The starting design was a 64-residue helical minibinder that sat against the bacillithiol system protein YtxJ mainly through its third helix.

Target sequence: MGFLDIFKTPRDIAKEEIVEVPWHVLGKMDQLDEIVEESKTKPIAIFKHSTRCGISRGVLKLLEKNYNLTDEQLKLYYLDLIQNRDISNEIASRFKVNHESPQMIVIKNGAVVHHDSHHSIEASHLEKFI

Starting binder: SERYRRLTEEAHEFFKKNPEKFRKEFGAEKIKTLSDFEYWIDNMSDDELETFLKRFEKYLKENQ

Backbone model:
């Protein structure tokens, strides 16, 4: 470990605080089969967002501010549930989770292991599934 | 629109505080839980949502 690696400029600190969330868009029904398969090797999270709900917008902003996971740790999907009602309804039916908006669903080995709704959605809650 | 987003937020809060009154005033007897309300709002057509929000806005004006 070098001394230069320890010292960070203010710009280096600000750059580390800016995290681009690795969103994967869920927009096709056949992606649900891909998600089940992917969930066998790493956790999958689906964030269901309603453009009709102001709570969704606020929760999304806070989630993005606090999100610190990589694609290798967990794959994060974004679902616009108003434009993809068929997918949203299939998630509720297939995974047996009542619809709520916004909603975060975590899938491992093809099954839901966790879901949060509304203000219970927090980026830190995903850390326990890594 | 911002108007529709604001009105849906107000309807959501009204339902949380007054679920029985909501059901009576808007003829929504099957809307028992917050999950029911959210499913109902999210699965409406745009025309159905506009109709509901106009009724809700009128209700607010008449009861404030």
């Amino acid at each position: 470990m070098g001394f230069l690696d320890i010292f960070k400029t203010p710009r280096d600190i600000a750059k580390e605080e800016i995290v681009e969330v690795p969103w994967h868009v869920l927009g096709k029904m056949d992606q649900l089969d891909e998600i089940v398969e992917e969930s066998k090797t790493k956790p999958i999270a689906i964030f269901k967002h309603s453009t009709r709900c102001g709570i969704s917008r606020g929760v999304l902003k806070l989630l993005e501010k606090n999100y610190n996971l990589t694609d290798e740790q967990l794959k994060l999907y974004y679902l616009d549930l108003i434009q993809n009602r068929d997918i949203s309804n299939e998630i509720a039916s297939r995974f047996k989770v009542n619809h709520e908006s916004p909603q975060m669903i975590v899938i491992k080995n093809g099954a839901v292991v966790h879901h949060d709704s509304h203000h219970s959605i927090e980026a830190s809650h995903l850390e326990k599934f890594i | 629109s911002e108007r529709y987003r604001r009105l849906t937020e107000e309807a959501h809060e009204f339902f949380k505080k007054n679920p029985e009154k909501f059901r009576k005033e808007f003829g929504a007897e099957k809307i028992k839980t917050l999950s029911d309300f959210e499913y109902w709002i999210d699965n409406m057509s745009d025309d159905e949502l506009e109709t509901f929000l106009k009724r809700f806005e009128k209700y607010l004006k008449e009861n404030q």

All structures and binding effects here were computed rather than measured, so experiments could tell a different story.

At the centre, binder D42 hydrogen-bonded to target S50, H99 and S101, rested against L81 and I82, and reached R85 through its backbone. Binder S35, E38 and Y39 lined the target loop running from H99 to S101. Binder I41, M44, D46 and L49 gathered around target R52, while R5 and E9 on the first helix leaned on target G54.

The first candidate combined R to E at position 3, T to M at position 8 and N to E at position 43, and was predicted to perform worse than the start. Binder R3 had made no lasting contact, T8 had grazed target R52, and N43 had hydrogen-bonded to target N89. The variant could not be placed reliably, and no single mutation could be blamed.

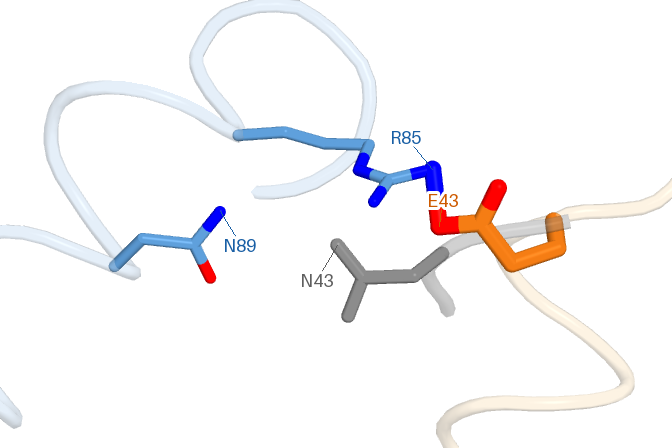
N to E at position 43 near target R85 and N89, with the old side chain gray, the new one orange and target residues blue. Only one of the repeated predictions is pictured each time, with dashes for its possible hydrogen bonds; the description keeps to bonds found in a majority of the models.

For D to Y at position 42, the computed verdict was an impaired binder. No dependable pose emerged, but a bulky, neutral ring probably suited the polar site at target S50, H99 and S101 less well than a compact carboxylate.

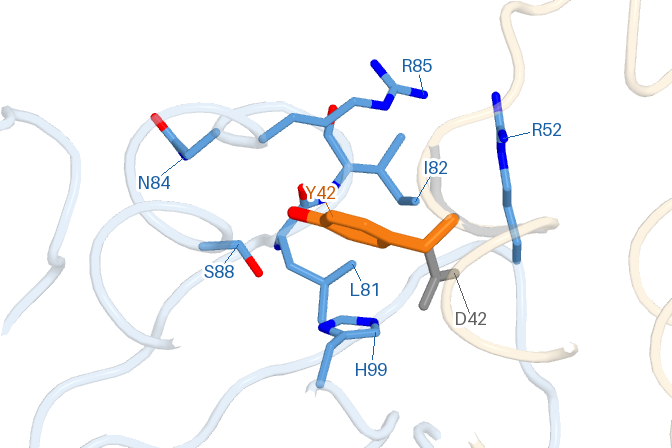
D to Y at position 42, overlaid on the earlier pose near target L81, I82, R85 and H99.

Following Y to E at position 39, the modelled complex showed weaker binding. The tyrosine had lain against target H99. The new geometry was uncertain, though trading a flat ring for a flexible acid plausibly cost that packing.

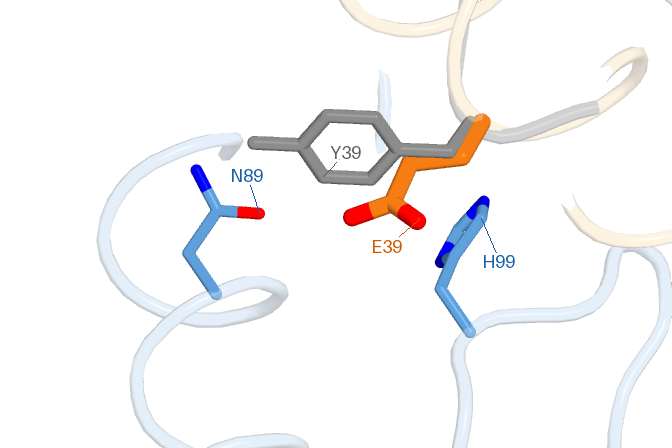
Y to E at position 39, overlaid on the earlier pose beside target N89 and H99.

The predicted effect of N to D at position 43 was a reduction in binding. Aspartate has the shape of asparagine but adds charge and lacks its side-chain hydrogen-bond donor. That may have upset the bond to target N89, although there was no trustworthy pose to check.

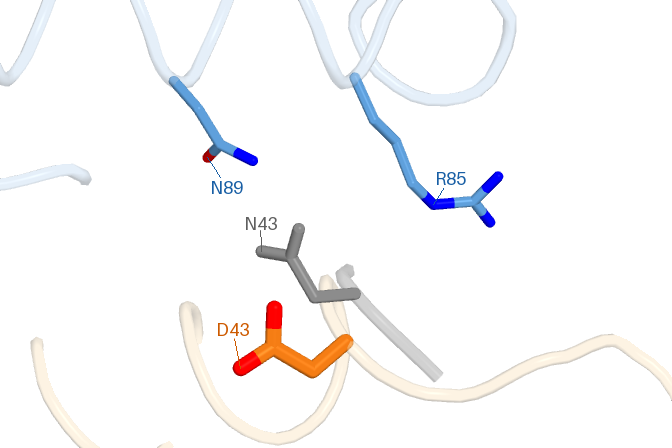
N to D at position 43, overlaid on the earlier pose beside target R85 and N89.

Introducing S to H at position 35 gave looser predicted binding. Serine had hydrogen-bonded to the backbone of target H99. The variant's placement was unresolved, but such a close approach to a backbone may have left little room for a ring.

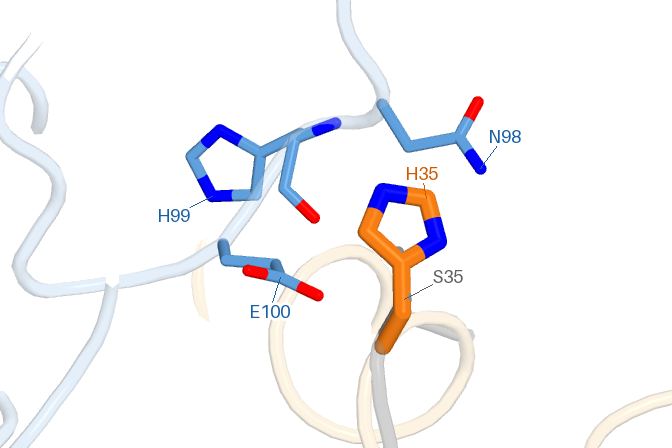
S to H at position 35, overlaid on the earlier pose beside target N98, H99 and E100.

With D to N at position 42, predicted binding moved downward. The complex did not settle into a clear arrangement. Since the size hardly changed, the contacts with target S50, H99 and S101 probably depended on the charge or on having both oxygens available as acceptors.

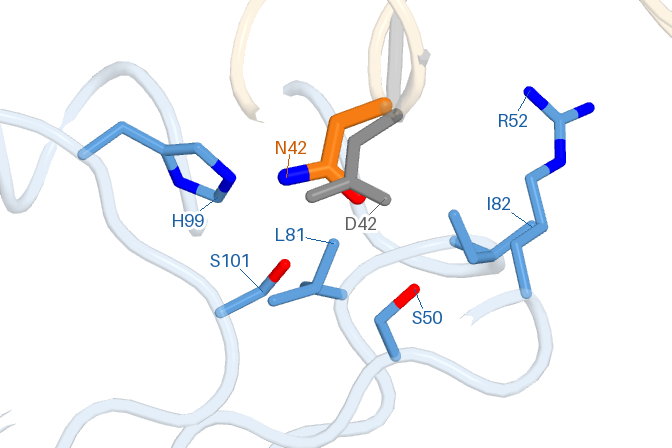
D to N at position 42, overlaid on the earlier pose near target S50, H99 and S101.

The candidate with D to G at position 42 was predicted to perform worse than the current lead, still the starting design. Glycine offered no side chain to bond with target S50, H99 and S101, and it also tends to destabilize helices. Without a reliable structure, either explanation remained possible.

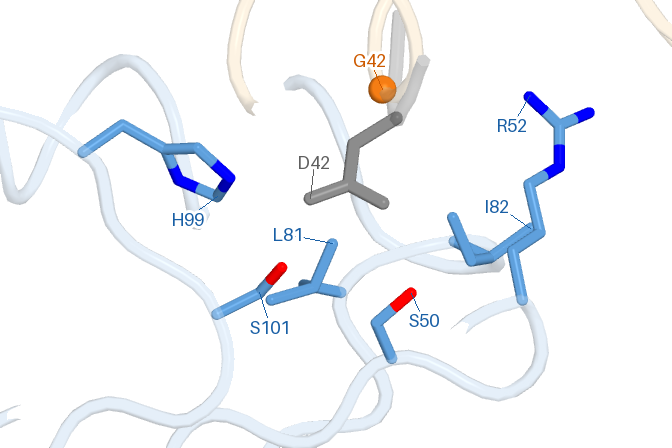
D to G at position 42, overlaid on the earlier pose near target S50, L81, I82, H99 and S101.

For S to Y at position 45, the modelled verdict was a poorer binder. This loop serine had only brushed target R52, and the variant had no convincing pose, so the contacts did not explain the loss.

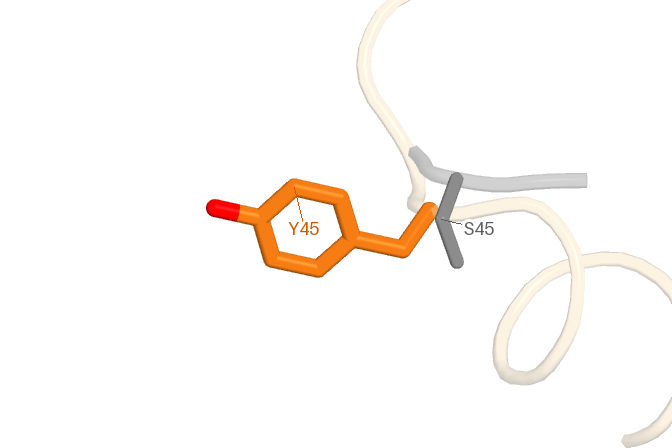
S to Y at position 45, overlaid on the earlier pose with no target residue close enough to draw.

After D to E at position 42, the complex showed impaired predicted binding. Glutamate kept the charge but added a methylene. Its position was uncertain, yet the result suggested that the site at target S50, H99 and S101 was sensitive to reach as well as chemistry.

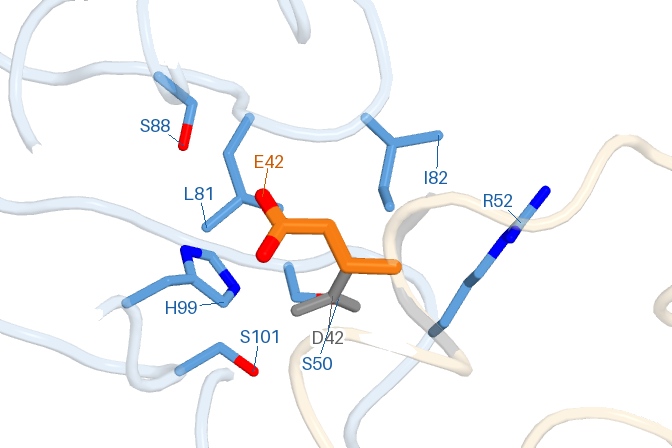
D to E at position 42, overlaid on the earlier pose near target S50, H99 and S101.

The computed effect of Y to H at position 39 was reduced binding. No secure pose was obtained. Histidine kept a ring, but a smaller, more polar one that perhaps covered target H99 less effectively.

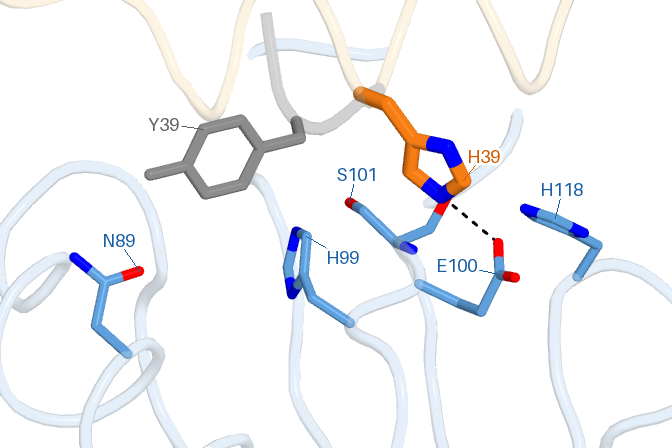
Y to H at position 39, with target N89, H99, E100, S101 and H118.

Introducing Y to F at position 39 gave tighter predicted binding. Phenylalanine stayed against target H99 and also touched N89. Taken with the glutamate and histidine results, this suggested that the position favored a hydrophobic ring and had no need of the hydroxyl. This candidate became the current lead.

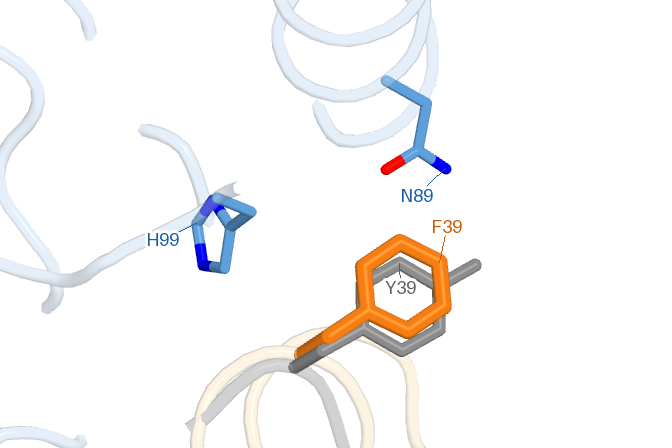
Y to F at position 39, with target N89 and H99.

With E to N at position 38, D to Y at position 42 and S to Q at position 45, predicted binding fell far below the current lead. Binder E38 had hydrogen-bonded to target H118 and the S101 backbone, so both it and the neighboring D42 anchor were replaced, along with the peripheral S45. The variant could not be positioned with confidence. Y42 had already hurt alone, but its share here was unknown.

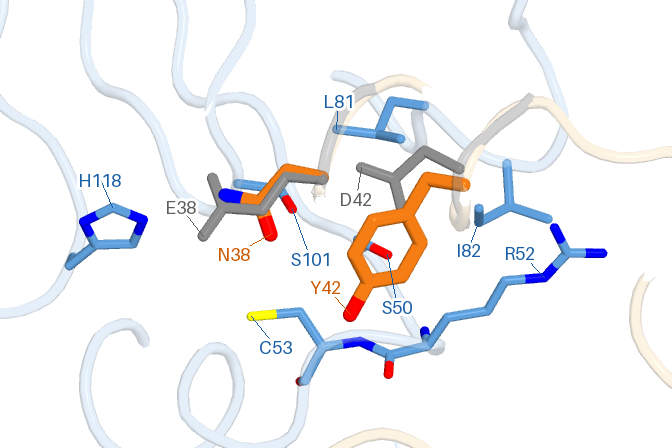
D to Y at position 42 and E to N at position 38, overlaid on the earlier pose near target S50, R52, S101 and H118.

The form with E to D at position 38 was predicted to outperform the current lead. The shorter acid kept the bonds to target H118 and the S101 backbone, and now packed against E100 instead of H118. On the first helix, binder R5 gained a backbone-to-backbone bond with target G54, T8 bonded to the target R52 backbone, and H12 met target I55. Binder F39 and N43 lost contact with target N89. The shorter side chain may have let the binder settle toward its first helix, and D38 was carried forward with F39.

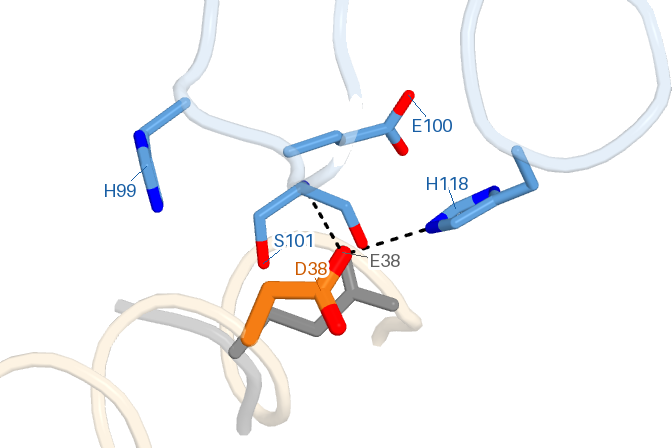
E to D at position 38, with target H99, E100, S101 and H118.

Judged against that lead, the predicted effect of E to I at position 9 was a reduction in binding. The side chain's contact moved from target I55 to G54. Binder T8 gained a bond to the target G54 backbone, and the D42 backbone gained one to target R52, but binder R5 lost its contact with target C53 and its backbone bond to G54. Those losses may have outweighed the gains, and the lead stayed unchanged.

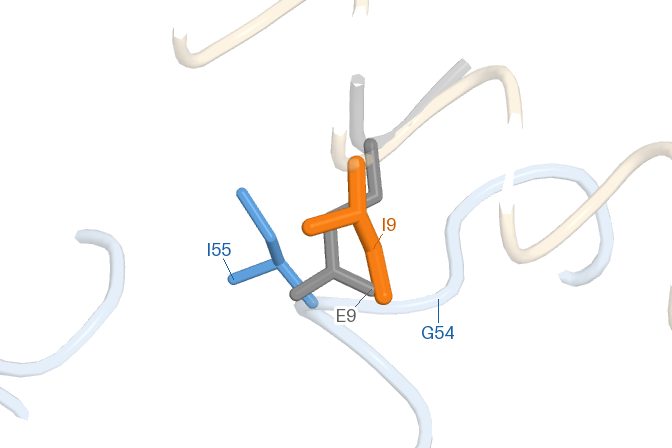
E to I at position 9, with target G54 and I55.

For E to Y at position 2, the computed verdict was an improved binder. Glutamate had only skimmed target R57 and tyrosine found no consistent partner, so direct contacts did not explain it. Elsewhere, binder R5 shifted its packing from target R57 to T51 and R52, and the D42 backbone bonded to target R52. Y2 joined the current lead.

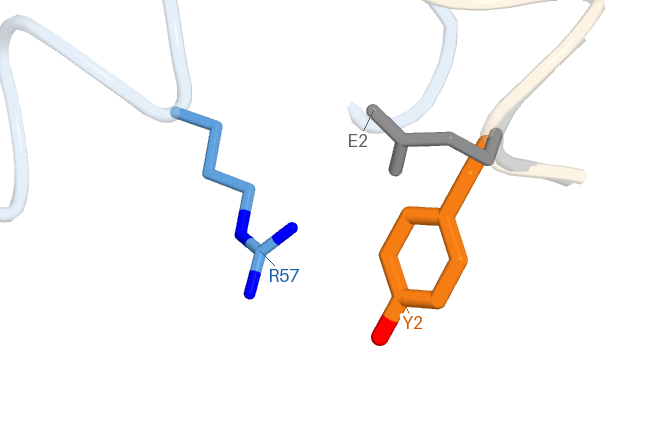
E to Y at position 2, with target R57.

Following F to L at position 39, D to W at position 42 and D to Y at position 46, the modelled complex showed far weaker binding. These mutations removed the ring against target H99, the central carboxylate and the salt bridge to target R52. No credible pose remained, and their separate costs could not be untangled.

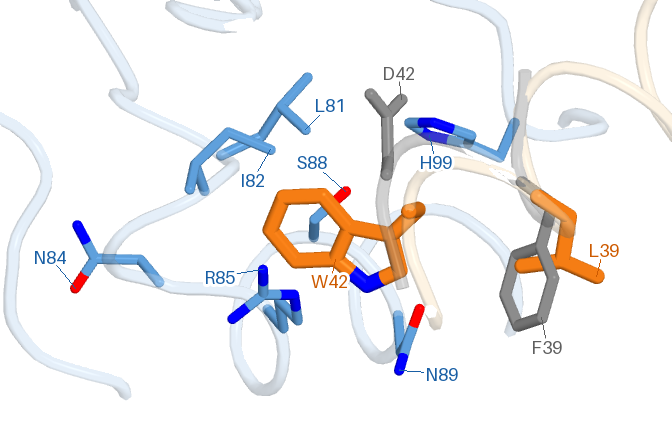
D to W at position 42 and F to L at position 39, overlaid on the earlier pose near target L81, I82, R85, N89 and H99.

Introducing Y to E at position 2, R to Y at position 5 and E to I at position 9 gave tighter predicted binding than the current lead. The restored E2 formed a salt bridge with target R57. Binder Y5 hydrogen-bonded to the target T51 backbone and lay across R52, C53, G54 and R57, while I9 covered both target G54 and I55. Other contacts shifted too: binder T8 moved its bond from the backbone of target R52 to that of G54, and D42 lost its bond to target S50.

Replacing binder R5 removed a positive charge near target R57, which plausibly relieved repulsion. E2 and I9 had each been the poorer option alongside R5, so their value may have depended on their neighbors, but Y5 was never tested alone. All three mutations were kept.

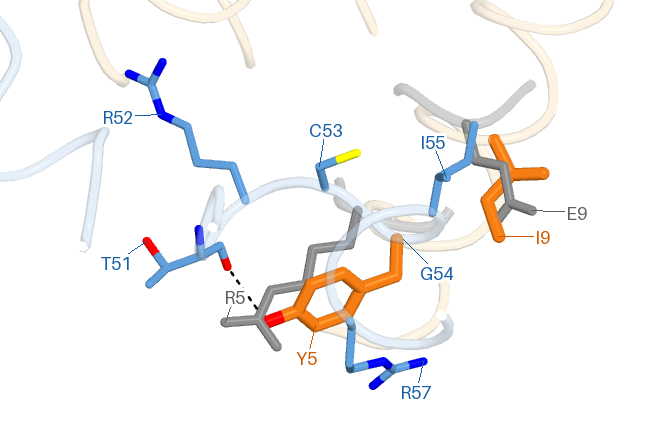
R to Y at position 5 and E to I at position 9, with target T51, R52, C53, G54, I55 and R57.

That candidate was the best overall, with a confidently modelled interface and far better predicted binding than the start. It differed from the start by Y5, I9, D38 and F39.

Final binder: SERYYRLTIEAHEFFKKNPEKFRKEFGAEKIKTLSDFDFWIDNMSDDELETFLKRFEKYLKENQ

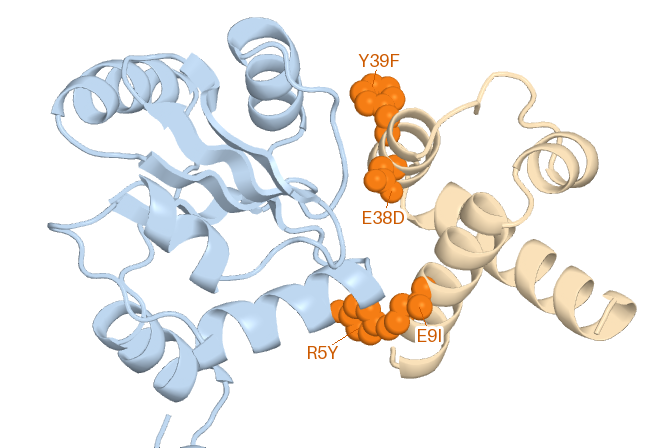
The whole final complex, with the target pale blue, the binder pale orange and side chains that differ from the start as orange spheres.

For this face of YtxJ, the predictions favored short acids on the binder's third helix: D42 toward target H99 and S101, and D38 toward S101 and H118. Every replacement tried for D42 fared worse, even asparagine and glutamate. Beside target H99, they favored phenylalanine at binder position 39 and a small hydrogen-bonding serine at 35. Target R52 was held by binder D46, L49 and the backbones of I41 and M44. On the first helix, the favored combination was an acid at 2, tyrosine at 5 and a hydrophobic side chain at 9, covering the target from T51 to R57. The choices to avoid were glutamate or histidine at 39, histidine at 35, aspartate at 43, tyrosine at 45 and, more tentatively, a positive charge facing target R57.